A proline in a loop of the target, a DUF4402 domain-containing protein from Chitinophagaceae, lay where all three CDRs of the starting nanobody met. The complexes described here were computed, and every effect on binding was inferred from those models rather than measured.

Target sequence: MNSQELTTGALVAVGAPHSQQVGITFTFTAGLGQATSSLFRKGVLINMQSISSSGSVQFSEAQSGDVISVNGICTGNATIVIDTPTTPATPDQFNAGLIIAGYLIN

Starting nanobody, numbered sequentially along the chain: EVQLVESGGGLVQPGRSLTLSCAASGFTFSSSEMGWYRQAPGKQRELVAAIKGDKTNYADSVKGRFTISRDNAKNSIYLQMNSLRPEDTALYYCARIVFRGGDIEYVWGQGTQVTVSS

Folding the sequences together gives this model.
Amino acid sequence: MNSQELTTGALVAVGAPHSQQVGITFTFTAGLGQATSSLFRKGVLINMQSISSSGSVQFSEAQSGDVISVNGICTGNATIVIDTPTTPATPDQFNAGLIIAGYLIN
Amino acid sequence: EVQLVESGGGLVQPGRSLTLSCAASGFTFSSSEMGWYRQAPGKQRELVAAIKGDKTNYADSVKGRFTISRDNAKNSIYLQMNSLRPEDTALYYCARIVFRGGDIEYVWGQGTQVTVSS
């Protein structure tokens, strides 16, 4: 059996715009929440931002092909919105519990 | 063991349609992110369309022409390709997309060839 090829890293077009500001908005409803968003480039951590209530964080140096990794916890529902196109798309919604998500910047 | 089996590729004339299918097994399908990628000779493998739950996204070059869908009862995703063009010629791969921290791990099928030519 050889159908399970594994590869890592982003698959994006060459020549995408270099740096861009990307905002991530968290909405914690019916409860409390906190989250850390980490910006990675080719598996290397570039920056991270944390939030302990509803609001937004920003990465001023994001690029197409970067990965935003989100780890958090909420006691009610949570919604994540990223203000640039990503895979998977946002809004992304979470029930109470752990928030574990990844987003490829398109 | 994760397995992805693509089907539905073929030779078609420009302007025609094809539907690709991908049957999946070995993981919890309904919660997984899946996608279609393609690779033309001499080019890098590129995203065509991705789906997670009911949310979809598409490469700019295929928006309005291609539609990704899923059927959780059949553990399958589909790619409806309309208004095919010669530049759509490629080997099309089904993929499971898994984020692990700052990395993306893809599990690929074997691919199905789509050739668009007069």
């Amino acid at each position: 059996m050889n159908s399970q090829e594994l590869t890592t890293g982003a698959l994006v077009a060459v020549g995408a715009p270099h740096s861009q500001q990307v905002g991530i908005t968290f909405t914690f409803t019916a409860g409390l929440g906190q989250a850390t968003s980490s910006l990675f480039r080719k598996g290397v951590l570039i920056n991270m931002q944390s939030i302990s209530s509803s609001g937004s964080v920003q990465f001023s140096e994001a690029q197409s092909g970067d990965v935003i990794s989100v780890n958090g916890i909420c006691t009610g529902n949570a919604t994540i919105v990223i203000d640039t196109p990503t895979t998977p798309a946002t809004p992304d919604q979470f029930n109470a519990g752990l928030i574990i998500a990844g987003y490829l910047i398109n | 063991e994760v397995q992805l089996v693509e089907s539905g590729g073929g030779l078609v004339q420009p302007g025609r349609s094809l539907t690709l299918s991908c049957a999946a097994s070995g993981f919890t399908f309904s919660s997984s992110e899946m996608g279609w990628y393609r690779q033309a000779p001499g080019k890098q493998r590129e995203l065509v369309a991705a789906i997670k739950g009911d949310k979809t996204n598409y490469a700019d070059s295929v928006k309005g022409r291609f539609t990704i869908s899923r059927d959780n009862a059949k553990n399958s995703i589909y790619l409806q390709m309309n208004s095919l063009r010669p530049e759509d010629t490629a080997l099309y791969y089904c993929a499971r997309i898994v984020f692990r921290g700052g990395d993306i791990e893809y599990v690929w099928g074997q691919g199905t060839q789509v050739t668009v030519s007069s």

That proline, Pro88, lay against the binder's Glu33 in CDR1, Lys52 in CDR2 and Phe99 in CDR3. Phe99 also covered target Val67, Gly102, Tyr103 and Leu104, a largely nonpolar patch. Further along the binder, Ile104, Tyr106 and Trp108 paired through their backbones with target Gly9, Thr7 and Glu5, much like neighbouring strands in a sheet. This design was the first parent sequence.

The first variant, Gly53→Asn/Phe99→Asn, had far lower predicted affinity. Gly53 in CDR2 had made no consistent contact, whereas Phe99 had spanned the nonpolar patch, which a small amide would cover poorly. Loss of the ring seemed the likelier cause, though the variant could not be placed reliably on the target.

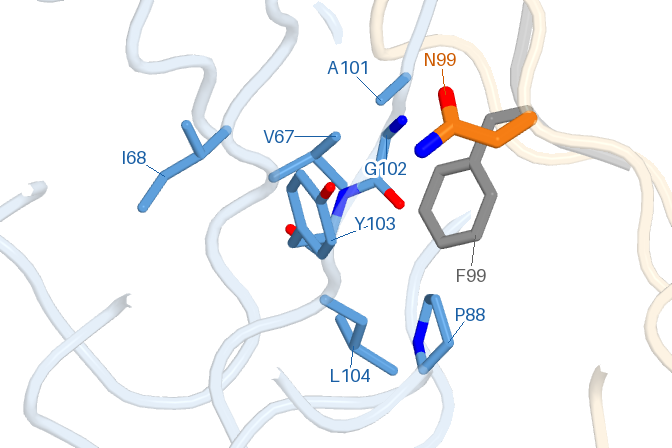
Phe99→Asn overlaid on the parent pose, with the old side chain gray, the new one orange and target residues, including Val67, Pro88 and Tyr103, blue. The close-ups each come from a single predicted structure, whose polar contacts are dashed; the description keeps to bonds found in a majority of the models.

Phe99→Gln/Tyr106→Leu was also predicted to weaken binding greatly. It removed aromatic rings from both the patch and target Leu11, where binder Tyr106 had rested. No dependable complex emerged, and either loss could have been responsible.

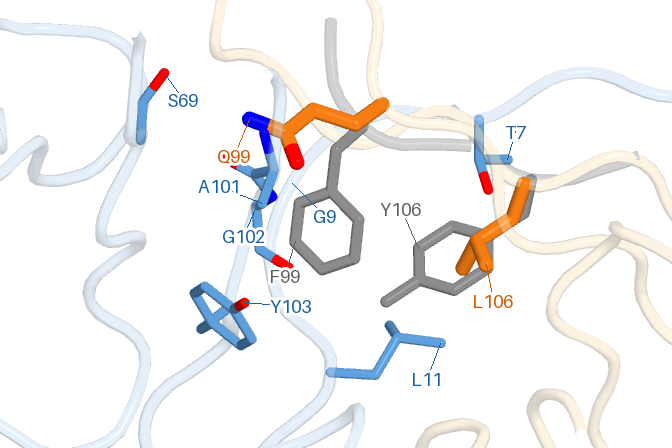
Phe99→Gln/Tyr106→Leu overlaid on the parent pose, near target Thr7, Leu11 and Tyr103.

With Phe99→His/Gly102→Phe, predicted affinity was much lower. Histidine is flat but more polar than phenylalanine, and the binder's Gly102, which had only grazed target Phe40, Gly43 and Val67, may have supplied flexibility that CDR3 needed. The model was too uncertain to check either idea.

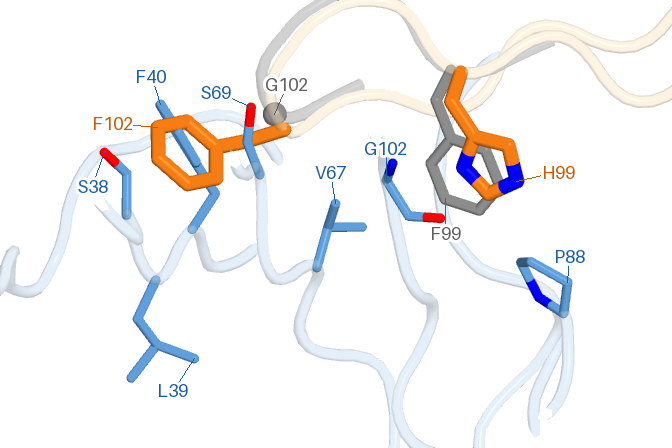
Phe99→His/Gly102→Phe superposed on the parent complex, with target Phe40, Val67 and Pro88.

Asn57→Tyr/Tyr106→Gln lowered predicted affinity sharply. Asn57 in CDR2 had lain against target Thr87 and hydrogen-bonded to it. A bulky ring might not fit there, and glutamine would be a poorer partner for target Leu11, but the new contacts could not be established.

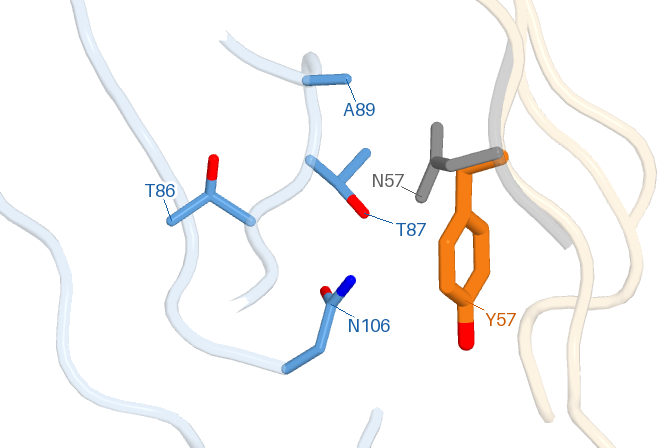
Asn57→Tyr set onto the parent pose beside target Thr86, Thr87 and Asn106.

At the same positions, Asn57→Ala/Tyr106→Asp was predicted to bind far more weakly. Alanine has no side-chain group to hydrogen-bond with target Thr87, and aspartate would bring a charge up to the nonpolar target Leu11. Both were plausible costs, although the binding mode was unresolved.

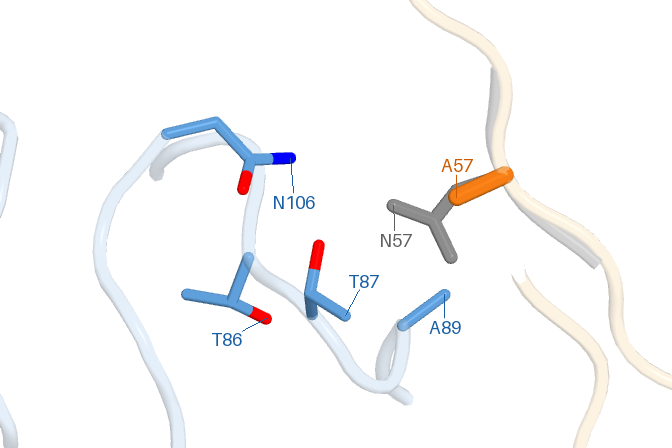
Asn57→Ala overlaid on the parent pose, with target Thr86, Thr87 and Ala89.

A large fall in predicted affinity followed Ala50→Leu/Val107→Leu. Ala50 in CDR2 had just reached target Thr87, and Val107 in CDR3 had brushed target Gln4, Glu5 and Leu6. Enlarging both left no trustworthy complex, suggesting that light contact need not mean spare room.

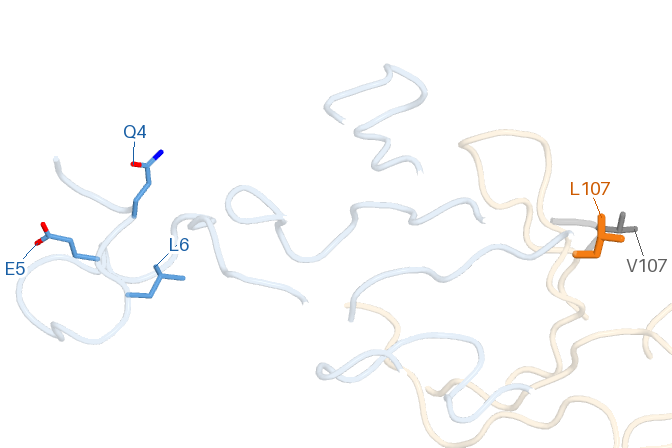
Val107→Leu beside target Gln4, Glu5 and Leu6.

Ala50→Gln/Glu105→Ser was predicted to weaken binding severely. Glutamine may have crowded target Thr87, while serine would offer less surface to target Thr8, against which Glu105 in CDR3 had rested. Neither new residue could be located with confidence.

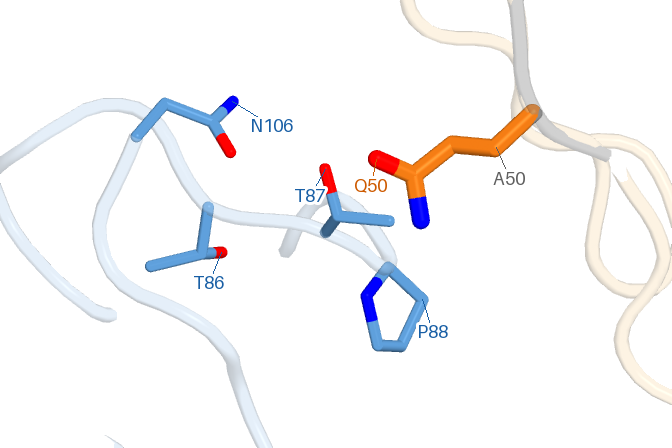
Ala50→Gln superposed on the parent complex, near target Thr86, Thr87 and Pro88.

For Asp103→Ser/Ile104→Leu, in CDR3, predicted affinity was again far lower. Asp103 had only skimmed target Gly43, but Ile104 had nestled against target Ala10, Val67 and Leu104. Leucine lacks the β-branching that favors an extended backbone, which may have mattered for strand pairing, though the model was unreliable.

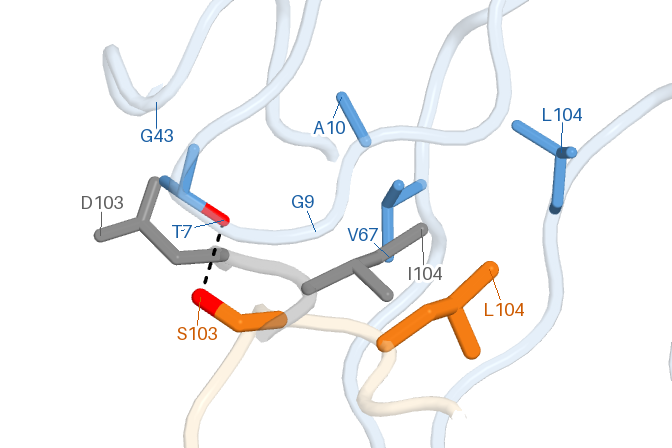
Asp103→Ser/Ile104→Leu with target Gly9, Gly43, Val67 and Leu104.

Asp103→Glu/Ile104→Phe likewise gave much weaker predicted binding. This time the negative charge was kept, yet the nanobody still found no convincing placement. That cast some suspicion on the loss of isoleucine, here to a bulky ring, without isolating it.

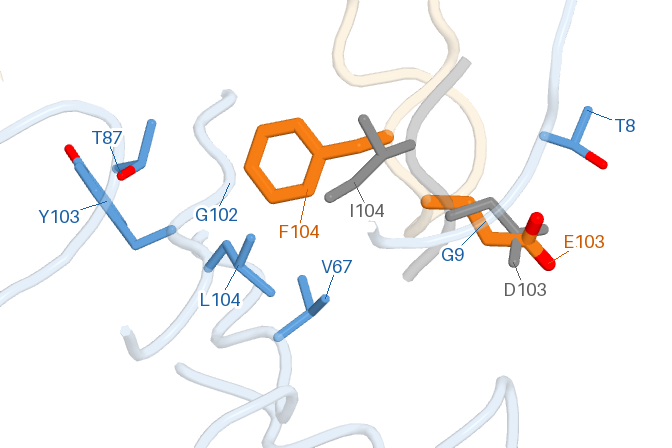
Asp103→Glu/Ile104→Phe near target Gly9, Val67 and Leu104.

The double charge reversal Glu33→Lys/Glu105→Arg had far lower predicted affinity. The glutamates had leaned on target Pro88 and Thr8 without forming salt bridges, and the variant's geometry was uncertain, so the contacts did not explain the result.

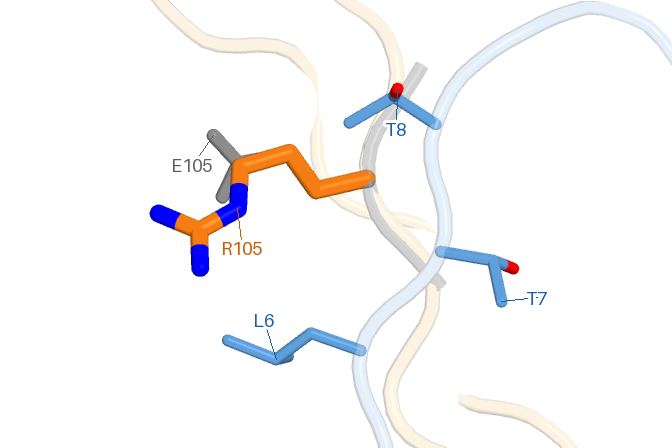
Glu105→Arg laid over the parent pose, along target Leu6, Thr7 and Thr8.

Predicted affinity also dropped steeply with Asn57→Gln/Tyr106→Met. The pair kept an amide for target Thr87 and a nonpolar group for target Leu11, but produced no well-defined complex. Length or shape therefore seemed to matter at one or both positions.

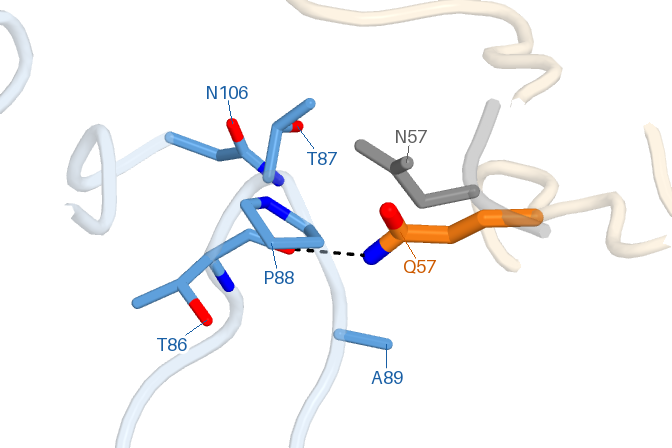
Asn57→Gln beside target Thr86, Thr87 and Asn106.

Gly102→Ile/Ile104→Leu was predicted to weaken binding greatly. It restricted the backbone near target Phe40 and reshaped the side chain facing target Val67. Either could have disturbed CDR3, but there was no reliable structure to inspect.

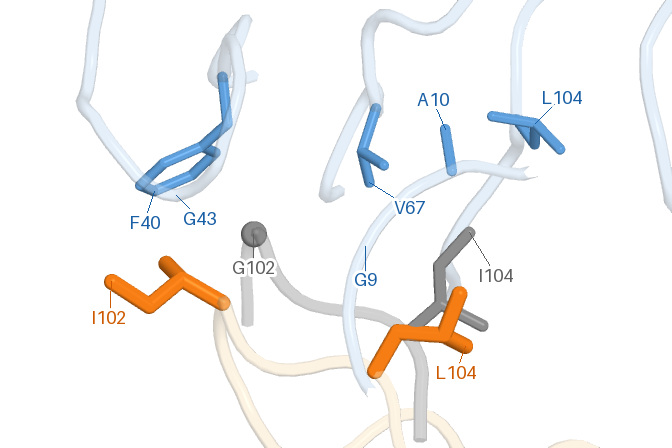
Gly102→Ile/Ile104→Leu overlaid on the parent pose, with target Ala10, Phe40 and Val67.

With Asn57→Thr/Glu105→Leu, predicted affinity was higher. Thr57 stayed against target Thr87 but hydrogen-bonded to the backbone of target Thr86 instead. Leu105 met target Leu6, a natural nonpolar partner, where glutamate had met Thr8. The strand pairing also slid: binder Ile104 now bonded to target Thr7 rather than Gly9, and binder Tyr106 took over the backbone bond to target Glu5 from Trp108. The gain could not be assigned to either substitution, and both entered the parent sequence.

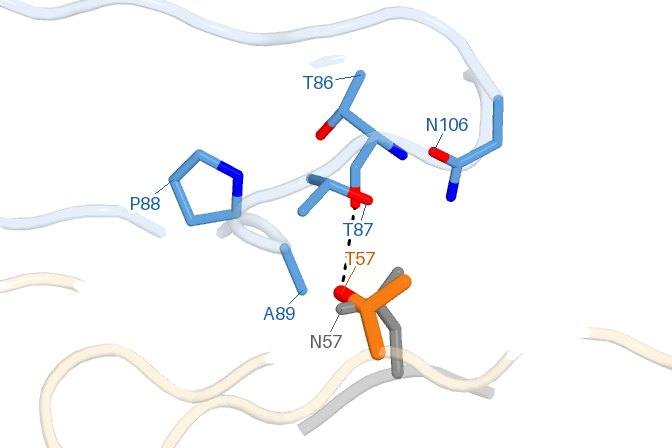
Asn57→Thr beside target Thr86, Thr87 and Asn106.

Against this new parent, Lys55→Met/Leu105→Glu had much lower predicted affinity. Lys55 in CDR2 had been in only glancing contact with target Ala89 and Pro91, and the reversion gave up the leucine facing target Leu6. The complex became uncertain, and since the starting design had accommodated Glu105, losing the lysine may well have contributed.

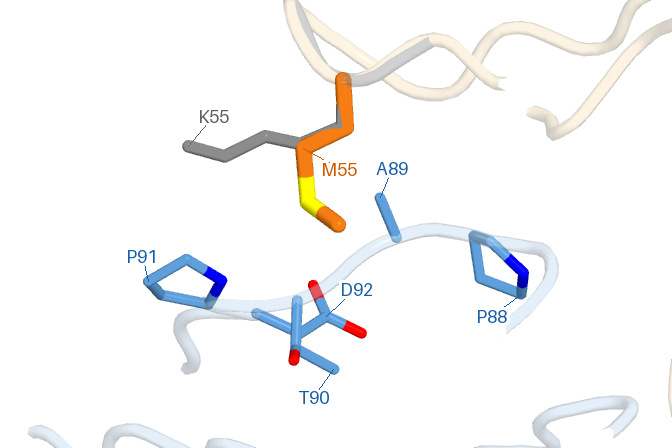
Lys55→Met set onto the parent pose, near target Ala89, Pro91 and Asp92.

Phe99→Leu/Gly102→Arg was predicted to bind far more weakly. Leucine is nonpolar but lacks the broad face that had covered the patch, and arginine put bulk and charge where glycine had approached target Phe40 and Val67. Their effects could not be separated, and no credible arrangement was found.

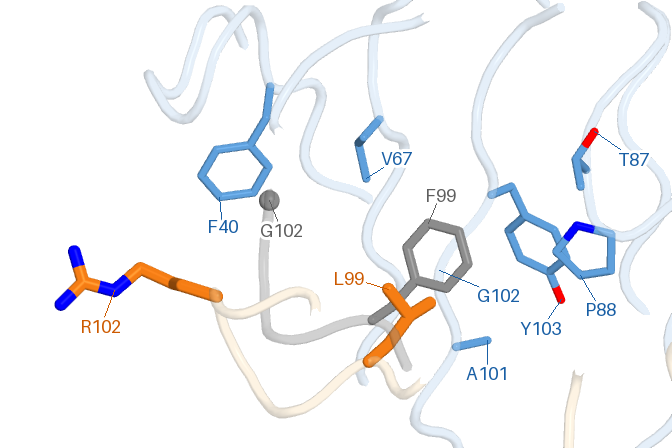
Phe99→Leu/Gly102→Arg superposed on the parent complex, with target Phe40, Val67 and Pro88.

Glu33→Asn/Ile104→Val was predicted to strengthen binding greatly. Asn33 kept the contact with target Pro88 while shedding a charge. Val104 gave up isoleucine's packing against target Val67 and Leu104, but the original register returned, with binder Val104 bonded to target Gly9 and binder Tyr106 to target Thr7. Framework Glu46 also gained contact with target Val14, and binder Thr57 a hydrogen bond to target Asn106. A smaller residue that was still β-branched may have let the strand seat better, although Asn33 could share the credit. Both substitutions were carried into the parent sequence.

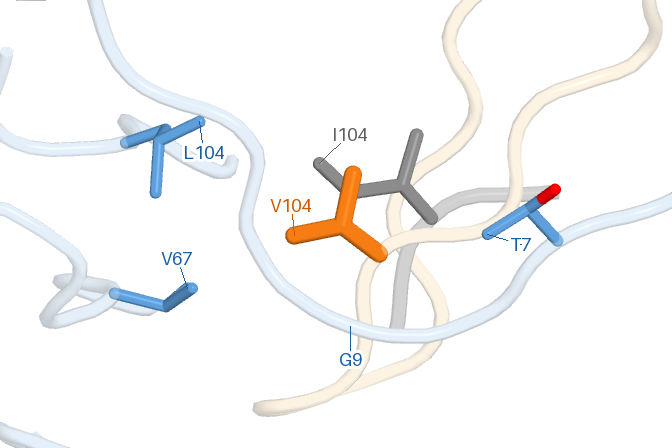
Ile104→Val with target Thr7, Gly9, Val67 and Leu104.

Predicted affinity was far lower for Ile97→Leu/Phe99→Met, both in CDR3. Residue 97 only grazed target Thr87 before and after. Met99 still reached target Gly102 and Leu104 but no longer Val67, Pro88 or Tyr103, and binder Lys52 lost a salt bridge to target Asp92. New packing of binder Leu47 and Ala50 against target Asn106 and Thr87 evidently did not compensate. Poorer coverage of the patch was the most natural reading, and the parent sequence was kept.

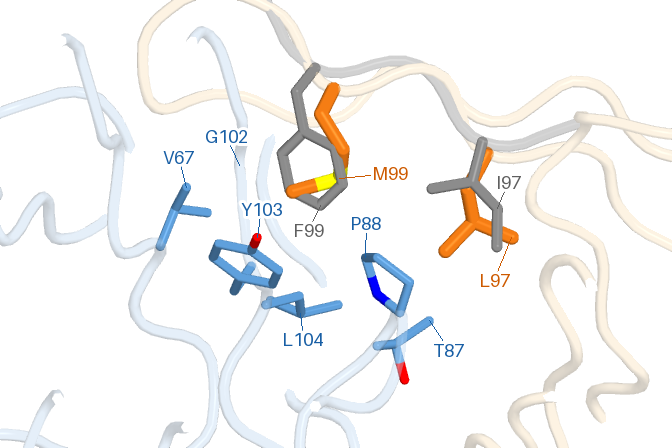
Ile97→Leu/Phe99→Met with target Val67, Thr87, Pro88 and Tyr103.

The best design overall carried Glu33→Asn/Asn57→Thr/Ile104→Val/Glu105→Leu, with a confidently modelled interface and far higher predicted affinity than the start.

Final sequence: EVQLVESGGGLVQPGRSLTLSCAASGFTFSSSNMGWYRQAPGKQRELVAAIKGDKTTYADSVKGRFTISRDNAKNSIYLQMNSLRPEDTALYYCARIVFRGGDVLYVWGQGTQVTVSS

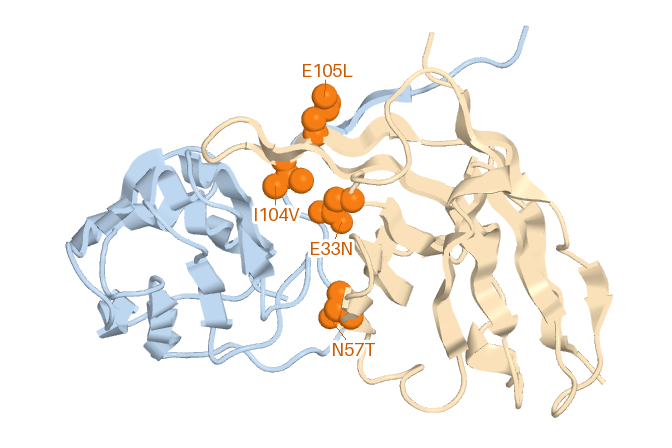
The whole final complex, with the target pale blue, the binder pale orange and the side chains changed from the start as orange spheres.

The predictions favored a binder that laid a strand along the target's N-terminal segment and a flat, nonpolar ring on the patch beside target Pro88. That ring was Phe99, and every variant replacing it fared far worse, though always with a second substitution. Along the strand, the preferred combination was a small β-branched valine at 104, leucine at 105 facing target Leu6, and aromatic Tyr106 and Trp108 against target Leu11. Around this core, the best model had short, neutral polar residues at binder positions 33 and 57, with salt bridges from binder Arg45 and Lys52 to target Glu5 and Asp92. With the same caution about paired substitutions, the predictions argued against removing the binder's rings at 99 or 106, putting leucine or phenylalanine at 104, or enlarging its Ala50 or Gly102.